Reading an Arginine-Rich Site: Antibody Designs Against a Bacterial Rieske Domain

The most distinctive residue of this site is an arginine in the middle of a strand, with more arginines on either side of it. The target is a Rieske domain-containing protein from bacteria, and Rieske domains are known for holding an iron-sulfur cluster. The binder is an antibody Fv, made of one heavy and one light variable domain. All structures and outcomes below were computed, never measured.

Target sequence: MSETWHRVAAAADIPEGRMQGFEIDGRDVVVCNSREGWFALDNVCTHAYARMHEGRLRGCRLICPLHGASFDVRDGSVLGAPATTPLATYPVRVVDGQVEVSLPSPAD
Starting binder, heavy then light: VH: QVQLQQSGAELMKPGASVKISCKATGYTFDFAYNEWVKQRPGHGLEWIGEISLDIGYTNYNEKFKGKATFTADTSSNTAYMQLSSLTSEDSAVYYCARSYERGDIEELYWGQGTSVTVSS VL: DIKMTQSPSSMYASLGERVTITCKASQDISKYLSWFQQKPGKSPKTLIYRASSLADGVPSRFSGSGSGQDYSLTISSLEYEDMGIYYCLQFWDSTSTFGSGTKLEIK

The two are predicted to dock like this:
């Protein structure tokens, strides 16, 4: 099965403990560089229209800037209210110093 | 109100290891993180690192890597810090502090402190 | 690591005076800064979190402000019980760091 990887940033541009938002093929994605590794998730909070990259990353807890909903970046699961729906996650890797994210192909 | 109870004072010999506990008592909340803080006599506060009781995340200040090790027992709401290879520089009061998961992760609730003394 | 420069290191003030203590971060910390009070022989007590939010049970004479790199704690009218050492802590970076402390004494 072939995978389509999107190069989004130099890894050096996202230091450990930081994150950035990217639009990739019309999807809003947040890329997190945690001490436990790199993770990529939907950048729009499932509780309210807010960009997750404008919030806070504390370890593996990703915290929405608006109402403090929080998610585990490793699997997108909800950790704290008011969110009740997980964030979708995407494969991420670093190749030759570049961060790449794999997205599902658009459904036909 | 929430109270964090730490284990009692420890008198230790150089080269030994010690394990300090931090348990929520009297009223139990879901805490996001347990922070560990060092204070030497006459000195300020120094952040050692943190552990989450719910998701198994640990994060250490680089200065304390190899010195401090965090564990937790989620069922008893207790966090632990082990200090290894003790020297006189490890003599300090050690605090735990915890934050709620409910979006106020920066609001800390403090334990009473545990004195560790490393002698001769 | 983000360095927190706290000023002054110590100060004397009279009852009823307005007291201001500052912390400057070595980079923008987006208001992820907390203030603590430590009385002699006691554990720290949280006063302010997220730069300006008053912690539970803290008197309204305490307030916090700031953004970017520059933050302050204000006591609007100093009381005897406010003596102690005050610390800031940044929660922005994965490695959190304290300011060096401000000892506040009543003259």
């Amino acid at each position: 099965m072939s995978e389509t990887w999107h190069r989004v940033a130099a890894a050096a541009d996202i230091p450990e403990g930081r994150m950035q938002g990217f639009e990739i093929d019309g999807r809003d994605v947040v890329v997190c560089n945690s001490r436990e590794g790199w993770f990529a998730l939907d950048n729009v909070c499932t509780h309210a229209y807010a960009r997750m990259h404008e919030g806070r990353l504390r370890g593996c807890r990703l915290i929405c800037p608006l109402h403090g909903a929080s998610f585990d970046v490793r699997d997108g699961s909800v950790l704290g209210a008011p969110a009740t729906t997980p964030l979708a996650t995407y494969p991420v890797r670093v190749v030759d110093g570049q961060v790449e994210v794999s997205l599902p192909s658009p459904a036909d | 109100q929430v109270q964090l109870q730490q284990s009692g004072a420890e008198l230790m010999k150089p080269g030994a290891s010690v394990k300090i506990s931090c348990k929520a008592t009297g009223y139990t909340f879901d805490f996001a993180y347990n922070e560990w803080v060092k204070q030497r006599p006459g000195h300020g506060l120094e952040w050692i690192g943190e552990i989450s009781l719910d998701i198994g995340y640990t994060n250490y200040n680089e200065k304390f890597k190899g010195k401090a090790t965090f564990t937790a027992d989620t069922s008893s709401n207790t966090a632990y810090m082990q200090l290894s290879s003790l020297t006189s520089e490890d003599s300090a009061v050690y605090y735990c502090a915890r934050s709620y998961e409910r979006g106020d992760i920066e609001e800390l609730y403090w334990g009473q402190g545990t004195s560790v003394t490393v002698s001769s | 690591d983000i360095k927190m420069t706290q000023s002054p290191s110590s100060m004397y003030a009279s009852l009823g005076e307005r007291v201001t203590i500052t912390c400057k971060a070595s980079q923008d910390i987006s208001k992820y800064l907390s203030w603590f009070q430590q009385k002699p022989g006691k554990s720290p007590k949280t006063l302010i979190y997220r730069a300006s939010s008053l912690a539970d049970g803290v008197p309204s004479r305490f307030s916090g402000s700031g953004s970017g790199q520059d933050y302050s704690l204000t006591i609007s009218s100093l009381e005897y019980e406010d003596m102690g050492i005050y610390y800031c802590l940044q929660f922005w970076d994965s490695t959190s760091t304290f300011g060096s402390g401000t000892k506040l004494e009543i003259k």

Residues are counted sequentially along each chain, not by an antibody numbering scheme. The central arginine is target Arg58. Target Arg18, Arg35, Arg56, Arg61 and Arg74 give the site a strong positive charge, while target Cys60, Val78 and Leu79 offer small nonpolar patches. A binder therefore meets two kinds of surface, one suited to acids and hydrogen bonds, the other to greasy side chains. At the outset the model could not place the starting binder reliably, so its contacts could not be read. Each design below was compared with the running best.

1. The first design combined glutamine in place of heavy Glu50 (CDR-H2), aspartic acid in place of heavy Glu101 (CDR-H3) and tryptophan in place of light Tyr32 (CDR-L1). It was expected to be a weaker binder, and the starting binder remained the running best. Neither version was placed reliably, so no contacts explain the loss. One inference is that glutamine, being neutral, gave up a negative charge that an arginine-rich surface should welcome, but the three replacements cannot be separated.

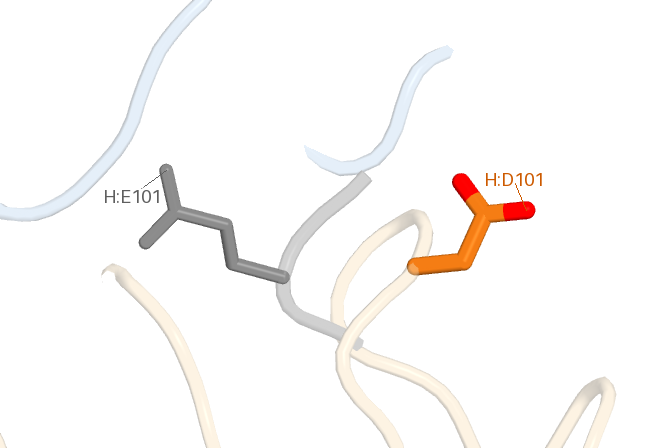
Aspartic acid in place of heavy Glu101, with the old side chain in gray, the new one in orange and target residues in blue where any are near enough to be drawn, which here none are. Here and below, any dashes link polar atoms that lie close in one sampled model; the description keeps to bonds found in a majority of the models.

2. The second design put glutamic acid in place of light Trp92, in CDR-L3. The replacement was predicted to be harmless, with no real change either way, and it was not carried forward. The old tryptophan had no readable contacts, whereas the new glutamic acid formed a salt bridge with target Arg18. Opposite charges make that pairing natural, yet it brought no predicted gain.

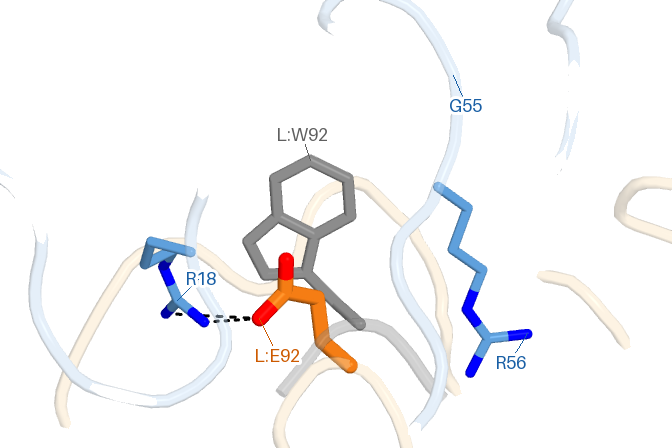
Glutamic acid in place of light Trp92, shown with target Arg18, Gly55 and Arg56.

3. Next came glutamine in place of heavy Glu50 together with isoleucine in place of light Phe91, in CDR-L3. Predicted affinity was lower, and the running best stood. Neither residue could be placed with assurance before or after. The loss of negative charge at heavy 50 may again have mattered, but the change at light 91 came with it.

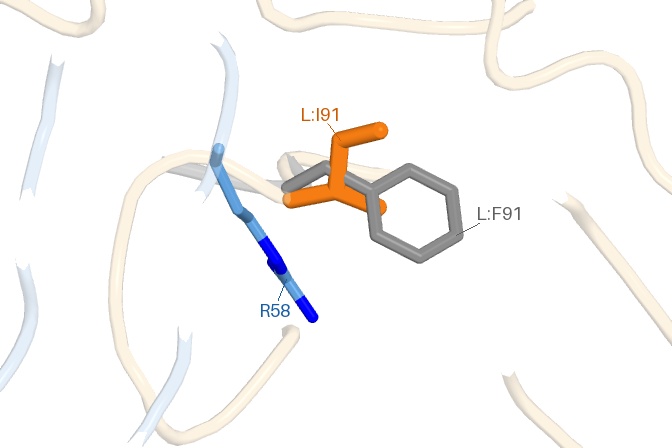
Isoleucine in place of light Phe91, shown with target Arg58.

4. This design carried lysine in place of heavy Tyr33 (CDR-H1), isoleucine in place of heavy Asn59 (CDR-H2) and leucine in place of heavy Gly103 (CDR-H3). As a set they were predicted to be neither helpful nor harmful, and the running best was kept. Lysine 33 came close to target Arg58, positive beside positive. Isoleucine 59 rested against the same arginine, and leucine 103 found no lasting partner. Perhaps the repulsion offset the new nonpolar contact.

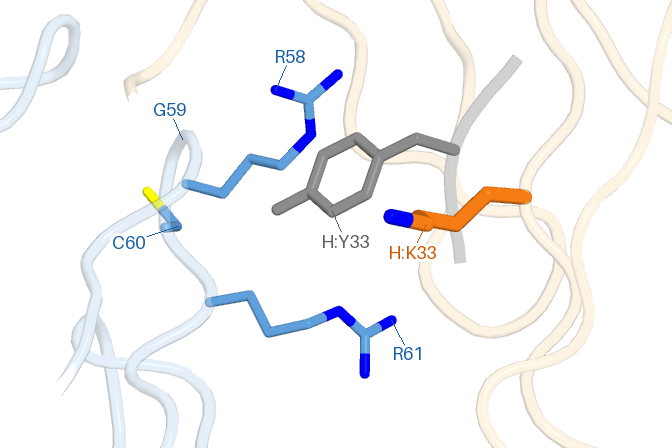
Lysine in place of heavy Tyr33, shown with target Arg58, Gly59, Cys60 and Arg61.

5. Two CDR-L3 replacements were made together: arginine in place of light Phe91 and leucine in place of light Asp93. The pair was predicted to stabilize the complex by a large margin, and both were carried forward in a new running best. The contacts of the old residues could not be read. In the new model, the backbone of arginine 91 hydrogen-bonded to target Arg56, although its side chain lay near the like charges of Arg56 and Arg58. Leucine 93 nestled against target Pro15 and Arg18. Removing an acid near arginines might seem costly, but leucine's nonpolar surface plausibly suited the proline. Which replacement did more is unknown.

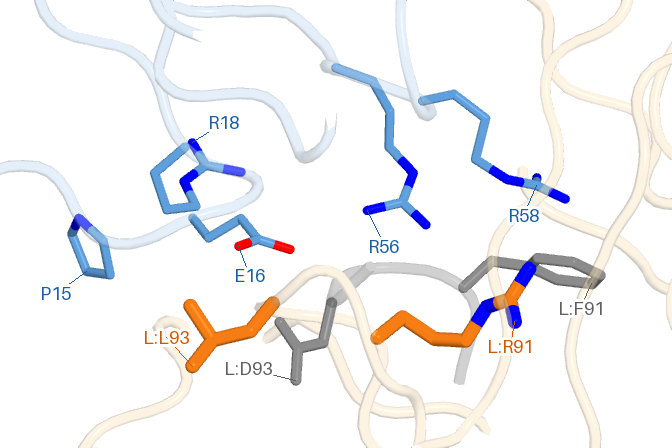
Arginine in place of light Phe91 and leucine in place of light Asp93, shown with target Pro15, Glu16, Arg18, Arg56 and Arg58.

6. With contacts now readable, the next design placed lysine in place of heavy Ile55 (CDR-H2) and asparagine in place of light Ser94 (CDR-L3). A large predicted loss followed, and the running best was unchanged. Isoleucine 55 had lain against target Cys60 and Leu79, with its backbone hydrogen-bonded to Arg74; lysine came only loosely near Gln20. Serine 94 had bonded to Glu16 and to the backbone of Gly17, while asparagine reached Ile63 and the backbone of Cys64 instead. The binder shifted, and heavy Tyr33 lost its contacts with target Arg58 and Arg61. The pair leaves the blame undivided.

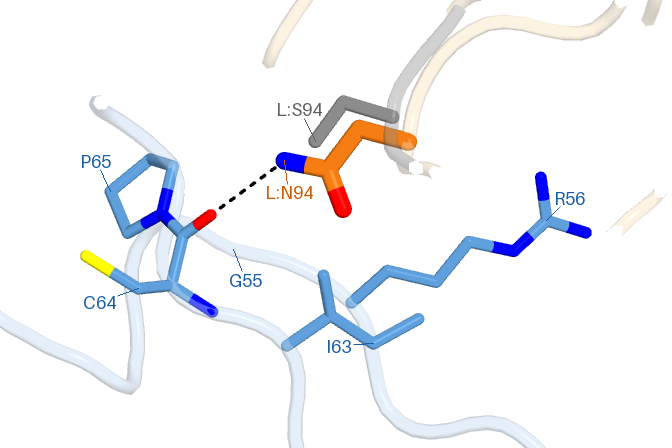
Asparagine in place of light Ser94, shown with target Gly55, Arg56, Ile63, Cys64 and Pro65.

7. Here lysine in place of heavy Ile55 was tried alone. It was predicted to be very harmful, and the running best stayed. The isoleucine's contacts with target Cys60, Leu79 and Arg74 disappeared, leaving the lysine with only a loose approach to Gln20 in a different pose. In this setting, a charged side chain was probably a poor substitute for a nonpolar one. The replacement was enough by itself to bring a large predicted loss.

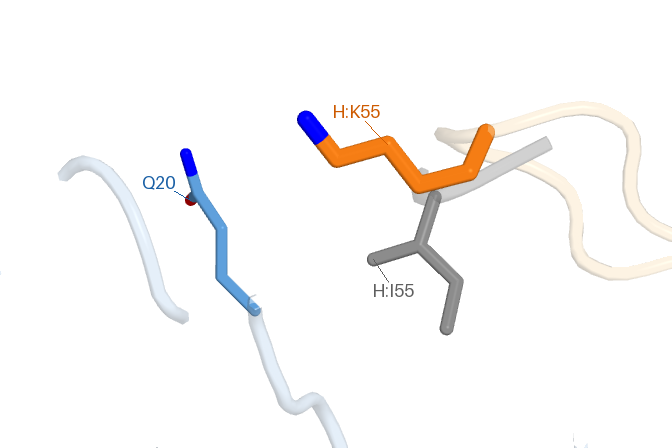
Lysine in place of heavy Ile55, shown with target Gln20.

8. Isoleucine in place of heavy Arg102, in CDR-H3, was the only replacement in this design. Predicted affinity was essentially unchanged, and the arginine was retained. Its side chain had hydrogen-bonded to the backbone of target His67, a bond isoleucine cannot make. Heavy Glu106 also lost a salt bridge with target Arg56, but light Thr95 and the backbone of heavy Tyr60 gained hydrogen bonds to Arg35. Those gains may have balanced the losses.

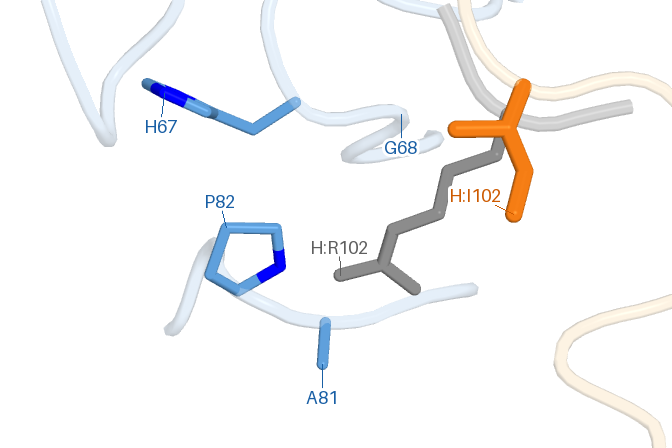
Isoleucine in place of heavy Arg102, shown with target His67, Gly68, Ala81 and Pro82.

9. Glutamic acid in place of heavy Ile55 was joined by tyrosine in place of light Ser94. Together they were expected to make a weaker binder, and neither was kept. Glutamic acid 55 traded nonpolar contact with target Cys60 and Leu79 for a salt bridge with Arg74. Tyrosine 94 spread over several target residues, including Arg35, Leu57 and Arg58, and hydrogen-bonded to the backbones of Arg35 and Gly59. Elsewhere, heavy Tyr33 lost its contact with Arg61. On balance the contacts do not explain the loss, since much was gained on paper.

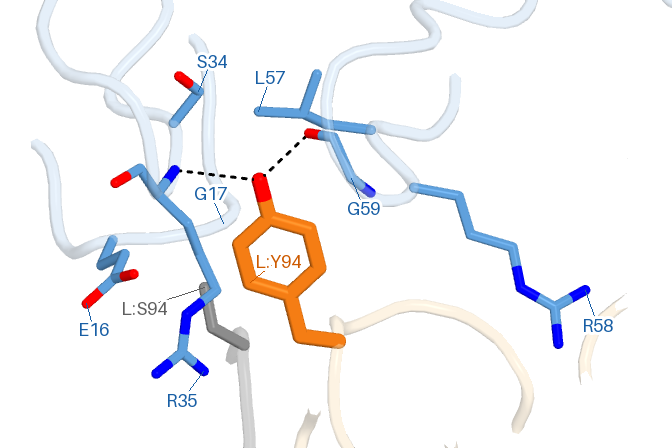
Tyrosine in place of light Ser94, shown with target Glu16, Gly17, Ser34, Arg35, Leu57, Arg58 and Gly59.

10. This design used tryptophan in place of heavy Tyr33, phenylalanine in place of heavy Arg102 and phenylalanine in place of light Arg91. It was predicted to destabilize the complex severely, so the running best held. Tyrosine 33 had hydrogen-bonded to the backbone of target Arg58 and lain against Arg58 and Arg61, arginine 102 had bonded to the backbone of His67, and the backbone of arginine 91 had bonded to Arg56. None of the new residues could be placed reliably. The loss cannot be assigned to any one of them.

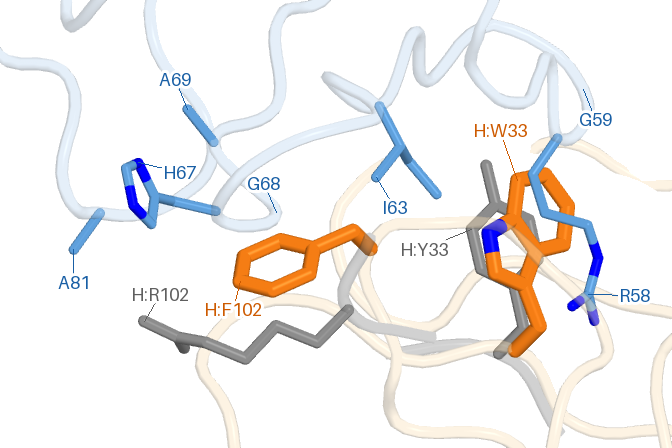
Phenylalanine in place of heavy Arg102 and tryptophan in place of heavy Tyr33, shown with target Arg58, Gly59, Ile63, His67, Gly68, Ala69 and Ala81.

11. Alanine in place of heavy Ser99 (CDR-H3), histidine in place of light Tyr32 and leucine in place of light Thr95 (CDR-L3) were combined. The outcome was a predicted loss, and none was carried forward. Serine 99 had hydrogen-bonded to target Arg58; alanine has no polar side chain with which to do so. Histidine kept tyrosine's contact with Arg56 but not its hydrogen bond to the backbone of Gly55. Leucine 95 did settle against Arg35. As the pose shifted, heavy Glu35 lost its salt bridge with Arg58. The lost polar contacts may outweigh the added nonpolar one.

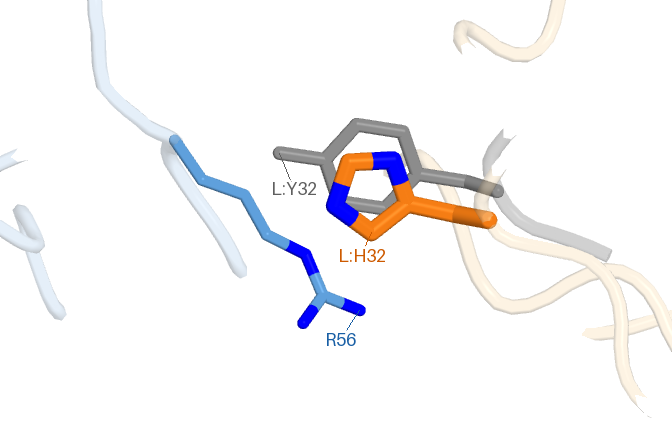
Histidine in place of light Tyr32, shown with target Arg56.

12. The replacements here were glutamine in place of heavy Ile55, glutamic acid in place of heavy Tyr57 (CDR-H2) and lysine in place of light Ser94. Predicted affinity was far lower, and the running best remained. Before the change, isoleucine 55 touched target Cys60 and Leu79, tyrosine 57 touched Glu36 and Gly59, and serine 94 bonded to Glu16 and Gly17. Afterward nothing could be placed dependably. A new acid at 57, near target Glu36, may have been unwelcome, but the set cannot be untangled.

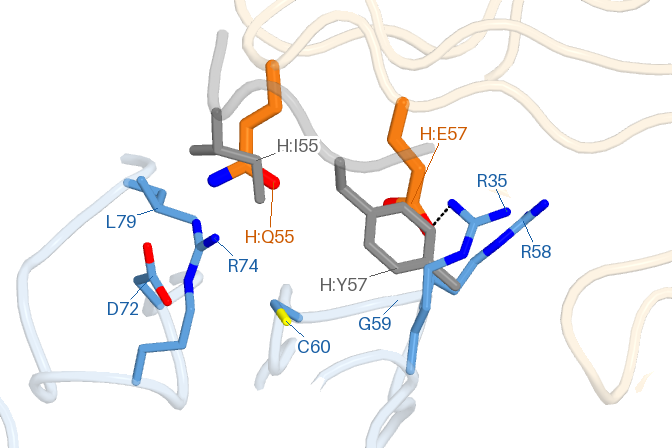
Glutamine in place of heavy Ile55 and glutamic acid in place of heavy Tyr57, shown with target Arg35, Arg58, Gly59, Cys60, Asp72, Arg74 and Leu79.

13. Aspartic acid in place of heavy Tyr33 was paired with asparagine in place of heavy Tyr57. The pair was predicted to be very harmful and was dropped. Aspartic acid 33 formed salt bridges with both target Arg58 and Arg61, just what charge alone would recommend. Asparagine 57, however, made only slight contact with Glu36, Gly59 and Cys60, where tyrosine had sat firmly against the first two. The smaller side chain probably covered less surface, and the new salt bridges did not rescue the design.

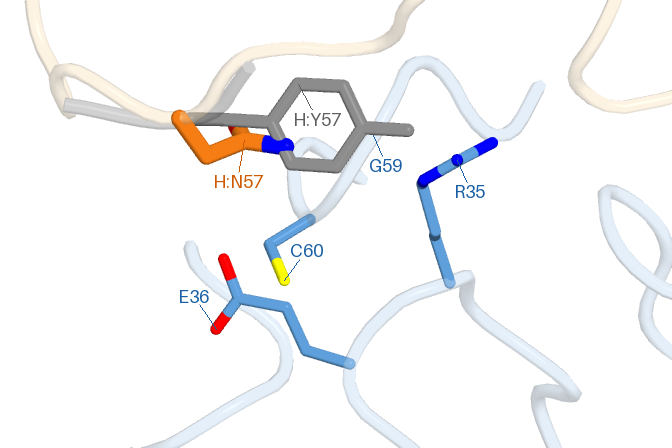
Asparagine in place of heavy Tyr57, shown with target Arg35, Glu36, Gly59 and Cys60.

14. Valine in place of heavy Tyr57, threonine in place of heavy Gly103 and serine in place of heavy Asp104 (CDR-H3) came next. The design was expected to bind more weakly, and the running best was kept. Valine 57 had only faint contact with target Glu36 and Arg74. The residues at 103 and 104 touched the target lightly both before and after. Heavy Ile55 also lost its contacts with Cys60 and Arg74. Valine's smaller size may have contributed, though three replacements were made at once.

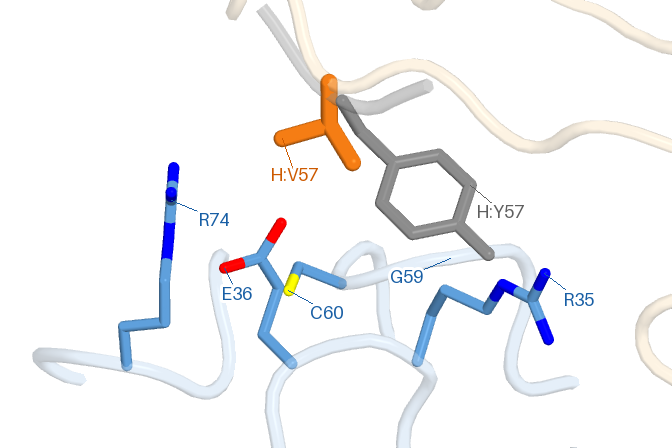
Valine in place of heavy Tyr57, shown with target Arg35, Glu36, Gly59, Cys60 and Arg74.

15. A single replacement followed: isoleucine in place of heavy Ser52, in CDR-H2. It was predicted to be helpful by a wide margin and was carried forward as the new running best. Serine 52 had no lasting contact, while isoleucine lay against target Arg61. The pose shifted, and heavy Tyr57 gained a hydrogen bond to the backbone of Cys60, even as heavy Glu35 lost its salt bridge with Arg58. The larger nonpolar side chain probably supplied contact that serine could not.

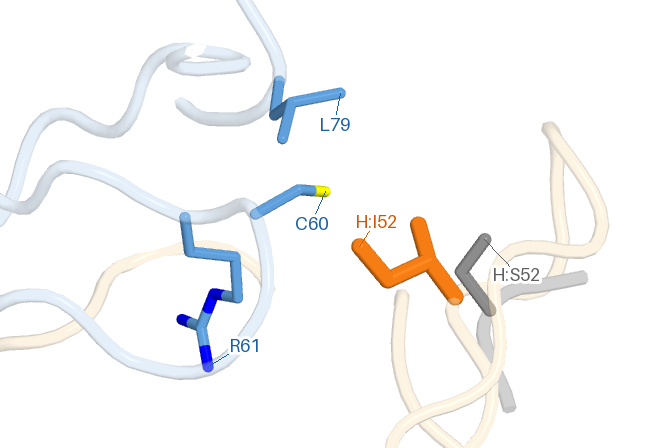
Isoleucine in place of heavy Ser52, shown with target Cys60, Arg61 and Leu79.

16. Asparagine in place of light Ser94 was then tested alone on this new background. It was predicted to weaken binding greatly, so serine stayed. Serine had come to touch target Arg35 and Arg58 and to hydrogen-bond to the backbone of Gly59. Asparagine kept the Arg35 and Gly59 contacts and added a backbone-to-backbone bond with Leu57, but lost Arg58. Heavy Asn59 and the backbone of heavy Tyr60 also gave up hydrogen bonds to Arg35. These changes account only partly for so large a loss.

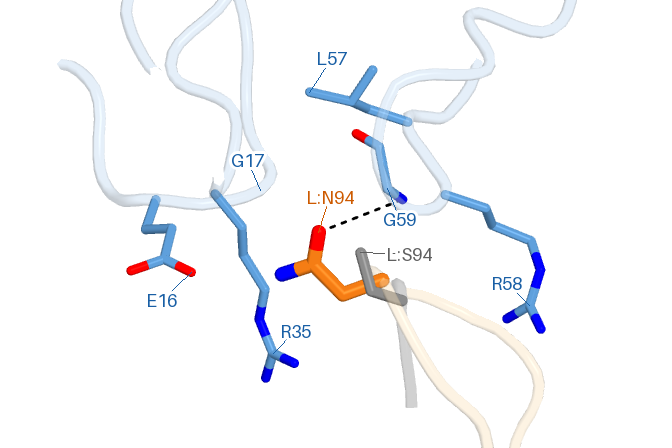
Asparagine in place of light Ser94 on the isoleucine 52 background, shown with target Glu16, Gly17, Arg35, Leu57, Arg58 and Gly59.

17. The next design joined leucine in place of heavy Tyr33, lysine in place of heavy Ile55 and asparagine in place of light Ser94. It was expected to be a stronger binder, a plain gain, and all three were carried forward. Leucine 33 kept only a trace of tyrosine's contact with target Arg61. Isoleucine 55 had by now been touching the target only lightly, and lysine lay against Leu79, perhaps through the nonpolar part of its chain. Asparagine 94 made the same contacts as in the previous design. Elsewhere, heavy Ile52 reached Leu79 and heavy Glu62 formed a salt bridge with Arg35. The gain belongs to the combination.

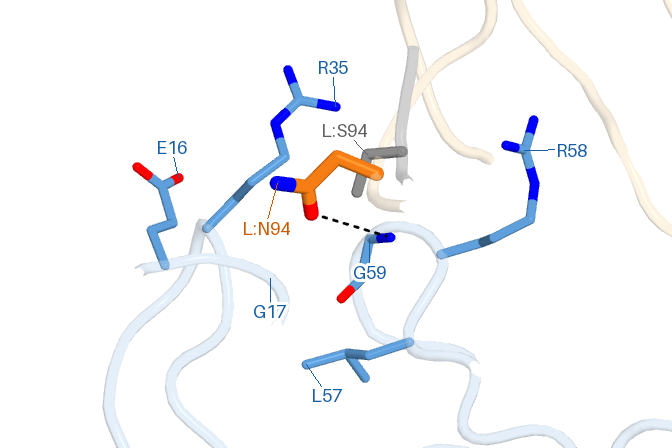
Asparagine in place of light Ser94 in the three-replacement design, shown with target Glu16, Gly17, Arg35, Leu57, Arg58 and Gly59.

That last design was the overall best. It was predicted to bind far more strongly than the starting binder, and its modelled interface could be read with confidence. It differs from the start by leucine 33, isoleucine 52 and lysine 55 in the heavy chain, and by arginine 91, leucine 93 and asparagine 94 in the light chain.

Final binder, heavy then light: VH: QVQLQQSGAELMKPGASVKISCKATGYTFDFALNEWVKQRPGHGLEWIGEIILDKGYTNYNEKFKGKATFTADTSSNTAYMQLSSLTSEDSAVYYCARSYERGDIEELYWGQGTSVTVSS VL: DIKMTQSPSSMYASLGERVTITCKASQDISKYLSWFQQKPGKSPKTLIYRASSLADGVPSRFSGSGSGQDYSLTISSLEYEDMGIYYCLQRWLNTSTFGSGTKLEIK

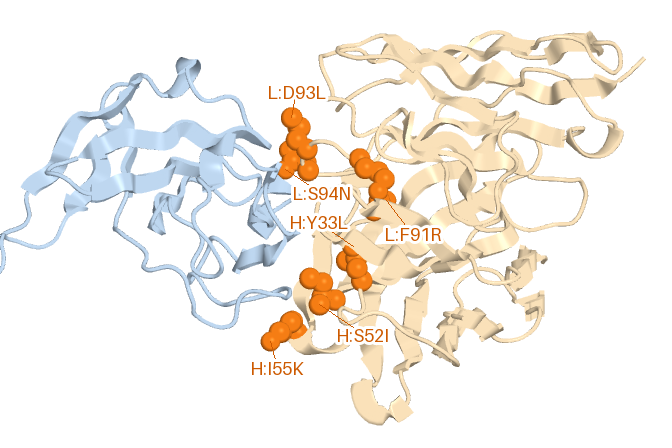
The whole final complex, with the target in pale blue, the binder in pale orange and the side chains that differ from the start as orange spheres.

What this target wants, as far as the predictions go, is a binder that answers its arginines with well-placed acids and covers its nonpolar patches. In the final model, heavy Glu50, Glu62 and Glu106 formed salt bridges with target Arg58, Arg35 and Arg56. The predictions favored keeping the acid at heavy 50, since both designs with glutamine there fared worse, though always alongside other replacements. Adding acids elsewhere was no guarantee: new salt bridges at heavy 33, heavy 55 and light 92 brought no predicted gain.

Heavy 52 favored a nonpolar side chain, the clearest lesson because isoleucine was tested alone. Heavy 57 appeared to favor a large aromatic residue that can also hydrogen-bond. In the final model tyrosine met Cys60, Arg61 and Leu79, and designs with glutamic acid, asparagine or valine there all lost, though never as single replacements. Light 91 and 93 favored arginine and leucine as a pair, with arginine contributing through its backbone.

Heavy 55 and light 94 depended on their surroundings. Lysine at 55 was harmful alone on an earlier background, and asparagine at 94 was harmful alone later, yet both belonged to the final combination. The predictions therefore favor retesting such positions whenever the pose changes. They also advise against shrinking heavy 57, neutralizing heavy 50, or judging a replacement by its new contacts alone.